The binder covered a mostly helical face of its target, a DUF7698 domain-containing protein, where aromatic and aliphatic side chains lay among charged ones and loops and strands formed the rim. Nothing was tested at the bench: all structures and changes in binding described here were computed.

Target sequence: MKKDIFAETYAQVQELKKAYDAAADEAGKEKARAGYHALMEGIEGLGAAACRIWREYETAMENGNARLDISEVVWEKDVESLISCMRENGISEFTFSSGWSSAVETAWLFTQNGCEVAGMAEVNGGMNHFAGEREKKHGYLFRVK

Starting sequence of the 72-residue minibinder: MRKGRRFRVIIEGEDYTEVFDAPYEAAEDALPEYLPDLSEEALFRLIERLEKFGYVDDGNAFVNVRIYEKRR

The binder presented mainly its second helix and third strand. Each variant was made from the parent sequence, meaning the best design so far, and compared with it.

F53P changed a second-helix residue that rested against target K17, Y20, A32, R33 and Y36 and hydrogen-bonded through its backbone to H37. The variant scored far below the parent sequence and could not be placed reliably on the target. Proline probably both emptied the ring's space and strained the helix.

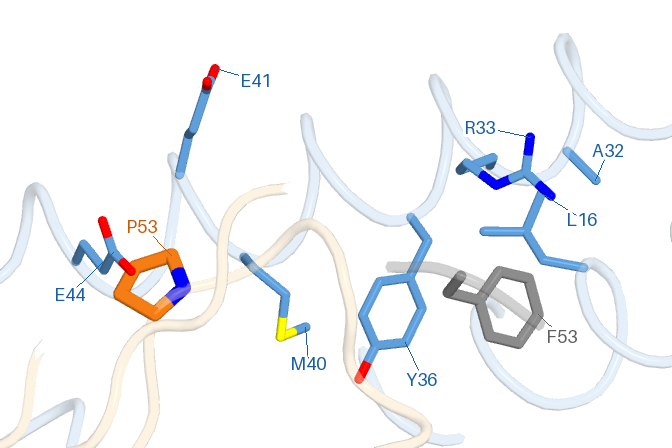
F53P overlaid on the parent's pose, with the old side chain gray, the new one orange, and target residues including L16, R33 and Y36 blue. Here and below, any dashes link polar atoms that lie close in one sampled model; the text goes by what most predictions agree on, which may be fewer bonds.

E51F replaced a glutamate on the same helix that only grazed target Y20. Predicted binding was greatly reduced, and no dependable pose emerged. So slight a contact does not explain the loss.

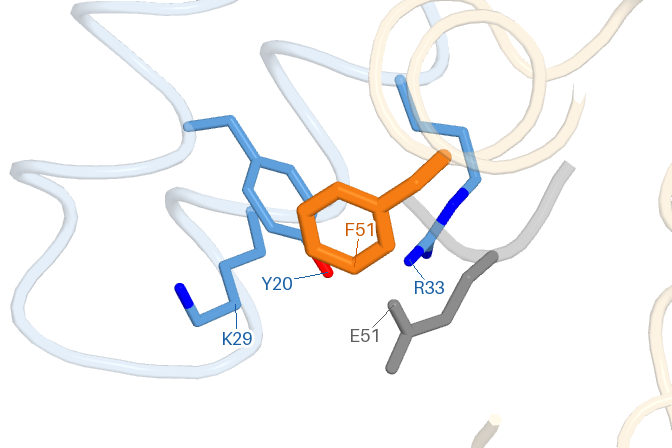
E51F overlaid on the parent's pose beside target Y20, K29 and R33.

In E40L/K52F, binder E40 had lain against target H129, while binder K52 had touched target Y20, paired with D21 and made a backbone hydrogen bond to R33. This variant scored below the parent sequence, with an uncertain placement. Hydrophobic groups may suit these partly polar surroundings poorly, but neither mutation was isolated.

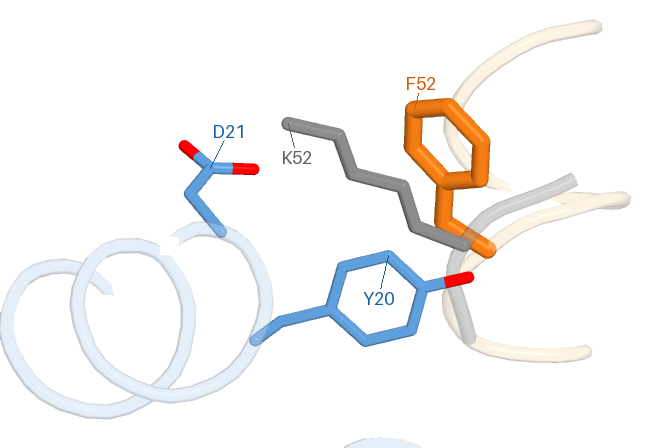
K52F with target Y20 and D21.

R45H/R66H exchanged binder arginines that lay against target E62 and E44, respectively. Predicted binding fell sharply, leaving no convincing pose. Shorter and mostly uncharged, histidine probably complemented these glutamates less well, though either mutation could have dominated.

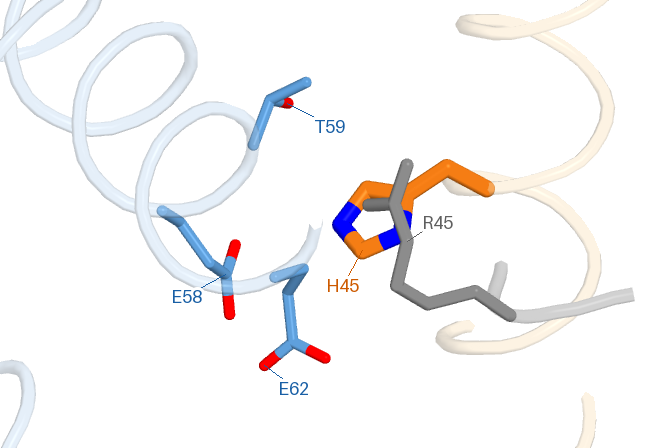
R45H with target E58, T59 and E62.

R71G removed a side chain near the binder's C-terminus that formed a salt bridge with target E30. Predicted binding was essentially unchanged, and the parent sequence was kept. Glycine made no lasting contact, and binder E41 and D58 lost touch with target M127 and R55, suggesting that these interactions contributed little.

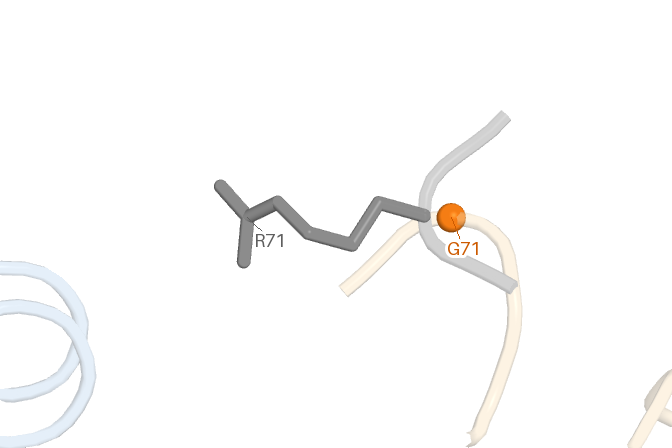
R71G, with the parent overlaid on the variant's pose and no target residue close enough to draw.

F53V/G59D altered the binder ring lodged among target Y20, R33 and Y36, along with a third-strand glycine that brushed target R55. The pair scored far below the parent sequence and gave no trustworthy complex. Valine probably filled too little of the ring's space, although the aspartate may also have cost something.

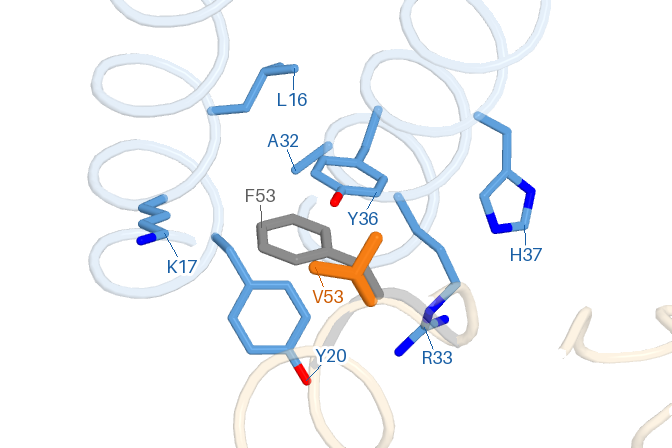
F53V overlaid on the parent's pose among target Y20, R33, Y36 and their neighbours.

E14I replaced a binder loop glutamate that leaned on target W75. A large reduction in predicted binding followed, and the pose was unresolved. The loop may need a polar residue here, even with an aromatic neighbour across the interface.

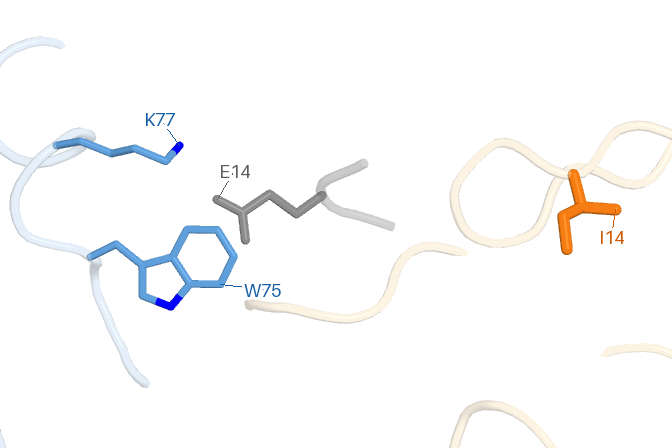
E14I overlaid on the parent's pose near target W75 and K77.

K52M changed the binder lysine that lay along target Y20 and paired with D21. It scored about level with the parent sequence and was not retained. Methionine lost the salt bridge but touched target K17 and Y20 and kept the backbone bond to R33, so a flexible chain's packing apparently could stand in for the charge.

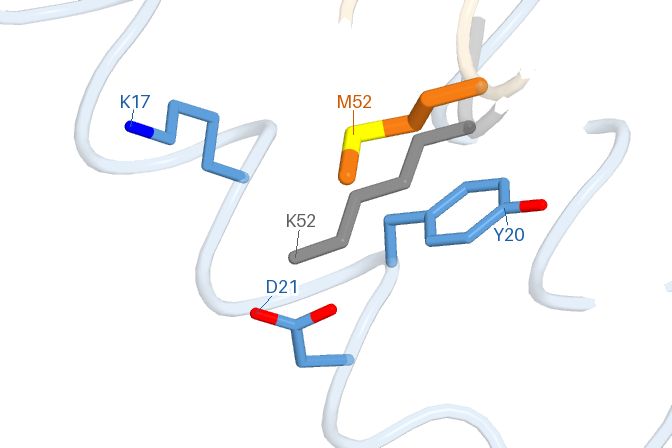
K52M with target K17, Y20 and D21.

F53I put a branched aliphatic group in place of the ring contacting target K17, Y20, A32, R33 and Y36. Predicted binding was reduced, and the binder had no well-defined position. Hydrophobicity alone seemed insufficient, pointing to a need for the ring's size or flat shape.

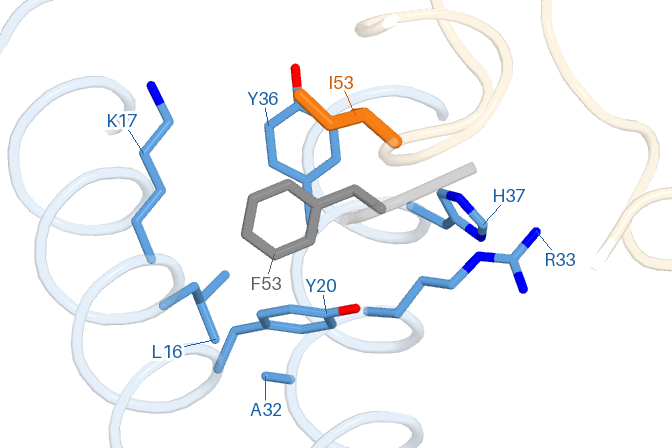
F53I among target L16, K17, Y20, A32, R33, Y36 and H37.

M1L changed the binder's first residue, which had no persistent contact with the target. The variant scored above the parent sequence and took its place. Leucine made no lasting contact either, and binder D58 lost its packing against target R55, so the contacts leave the gain unexplained.

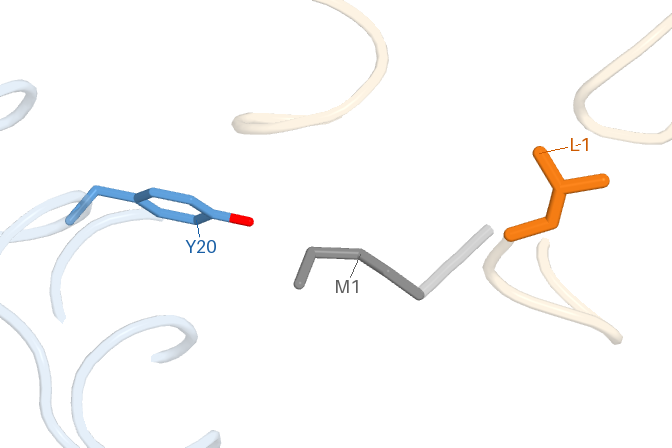
M1L with target Y20.

A42R/D57I combined mutations at a second-helix alanine with no stable partner and a third-strand aspartate that, in this parent, formed a salt bridge with target R55. Predicted binding was greatly improved, and both were carried forward. In a shifted pose, binder R42 paired with target E58 despite lying near the positive R55, while binder I57 settled against target M40, I43 and C51. Binder Y55 gained packing against target H37 and E41, and binder G59 a backbone hydrogen bond to target R55, whereas binder E14 left target W75. Covering a hydrophobic patch and adding a charge pair could both have helped, but their shares cannot be separated.

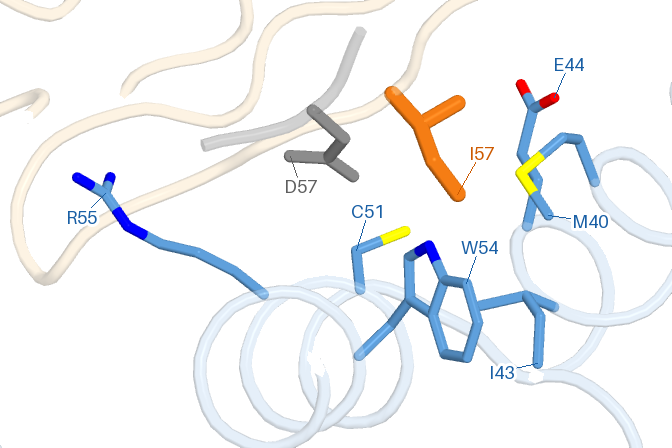
D57I with target M40, I43, E44, C51, W54 and R55.

In R49V/A61S, binder R49 had touched target Y36 and paired with E58 close to K17, while binder A61 had met target W75 through packing and a backbone hydrogen bond. The variant scored far below the new parent sequence and lacked a reliable pose. Losing arginine's reach and charge is a plausible cause, though serine may have contributed.

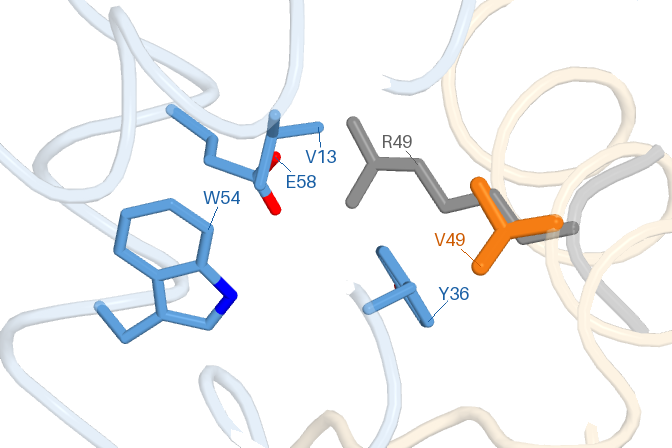
R49V overlaid on the parent's pose near target V13, Y36, W54 and E58.

N64R lengthened a residue on the binder's fourth strand that by then had no consistent target contact. Predicted binding stayed about the same, so the mutation was left behind. Arginine hydrogen-bonded to the backbone of target E44 and lay against G47, A48 and C51. The cost of ordering a long side chain may have cancelled those gains.

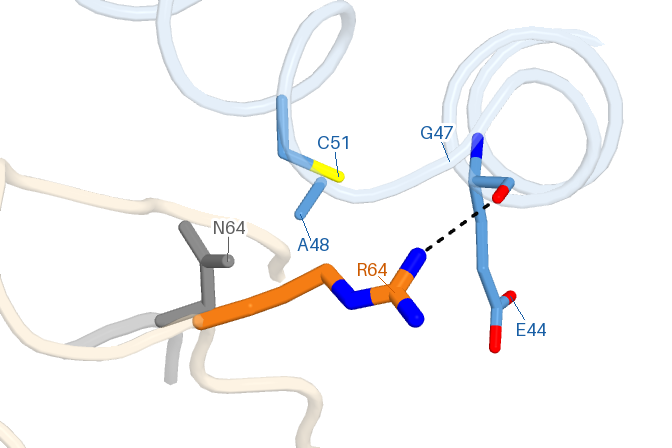
N64R with target E44, G47, A48 and C51.

D37Y/F53W changed a binder loop aspartate without a regular partner and the phenylalanine nestled among target L16, K17, Y20, A32, R33 and Y36. The pair scored roughly even with the parent sequence and was not adopted. Tyrosine found no stable contact, while tryptophan preserved those of phenylalanine, consistent with a site that accepts large aromatic rings.

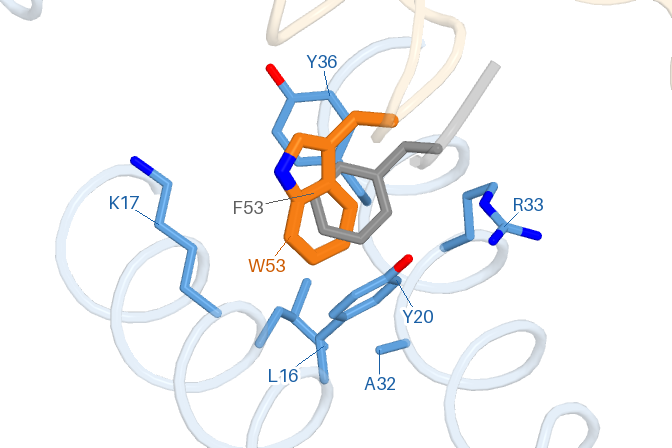
F53W among target L16, K17, Y20, A32, R33 and Y36.

E14Q/I57L neutralized a binder glutamate that skimmed target K77 and reshaped the side chain covering target M40, I43 and C51. Predicted binding was reduced. Glutamine held no contact, and leucine kept target M40 and I43 but traded C51 for E44 and W54. Isoleucine's branching may fit better, or the lost charge may have mattered.

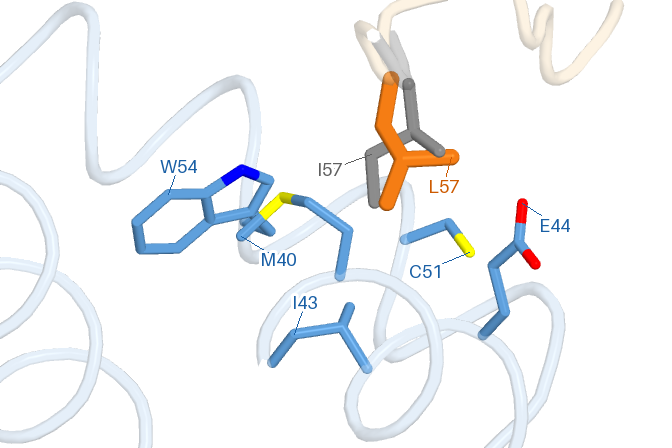
I57L with target M40, I43, E44, C51 and W54.

N64L replaced the fourth-strand asparagine, still without a steady partner, with a hydrophobic residue. It scored far below the parent sequence, and no credible complex was obtained. The contacts offer no explanation, although the tolerance of arginine suggests a preference for polarity.

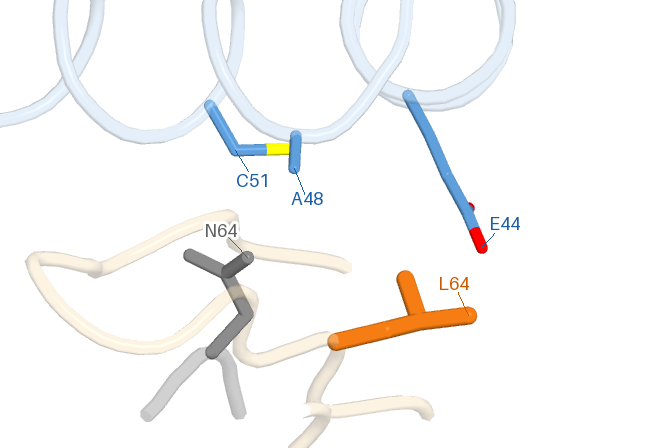
N64L overlaid on the parent's pose near target E44, A48 and C51.

E14R reversed the charge of the binder loop residue at the fringe of target K77. The result scored below the parent sequence. Arginine sat near that lysine, while target K17 gained a salt bridge with binder E48 and parted from binder R49 and F53. Repulsion is plausible, and a preference for negative charge would fit all the variants at this position.

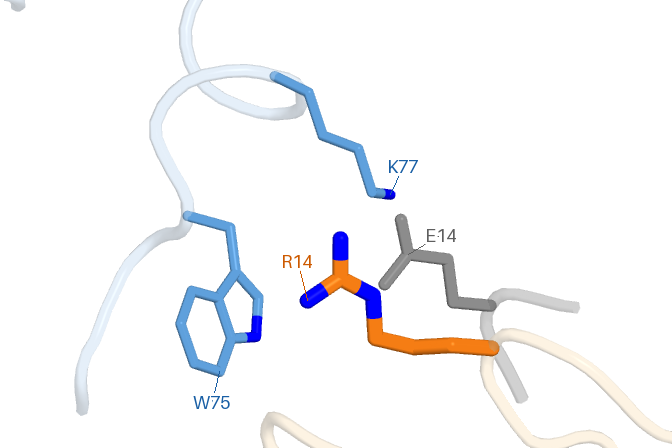
E14R with target W75 and K77.

D58A trimmed a third-strand aspartate that rested against target R55 in this parent. Predicted binding was improved, and the mutation was kept. Alanine scarcely reached R55, binder Y55 gained a backbone hydrogen bond to target Y36, and binder R45 came near the like-charged target R134. A smaller side chain may have let the strand seat more closely.

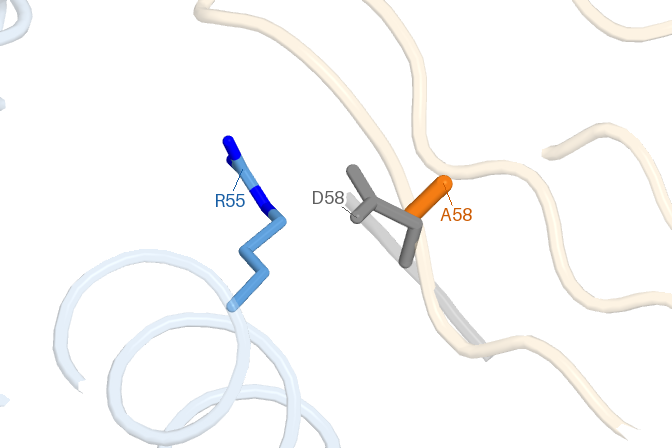
D58A with target R55.

The best design overall carried M1L/A42R/D57I/D58A and scored far above the starting sequence, with a confidently predicted interface.

Final sequence: LRKGRRFRVIIEGEDYTEVFDAPYEAAEDALPEYLPDLSEERLFRLIERLEKFGYVIAGNAFVNVRIYEKRR

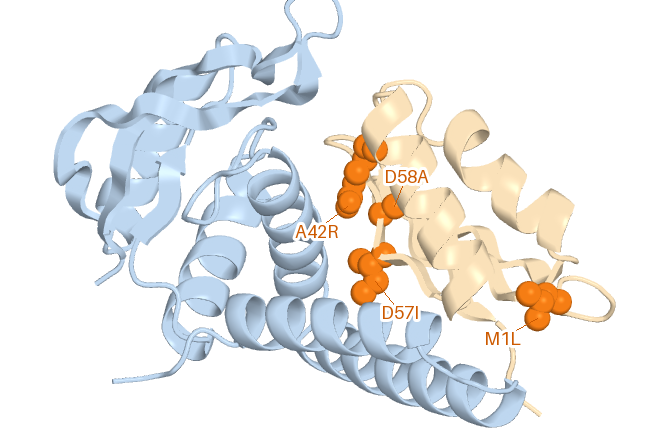
The whole final complex, with the target pale blue, the binder pale orange and the side chains that differ from the start as orange spheres.

For this target, the predictions favor a hydrophobic centre with charged flanks. At the centre, binder position 53 suits a large aromatic ring between target Y20, R33 and Y36. Binder Y55 lies across target Y36 and M40 and hydrogen-bonds to E44, and an isoleucine at binder position 57 covers target M40, I43, C51 and W54. Next to it, alanine is favored over aspartate at 58. The binder backbone from 59 to 61 then hydrogen-bonds to target R55, E72 and W75, while binder F62 meets target W75 and W100.

On the flanks, the predictions favor arginines at binder positions 42, 45 and 49 facing target E58 and E62, and at 66 facing target E44, although these were only ever changed in paired mutations. Binder position 52 accepts lysine or methionine along target Y20. The changes to avoid are proline or smaller aliphatic residues at binder position 53, phenylalanine at 51, leucine at 64, and loss of the glutamate at 14.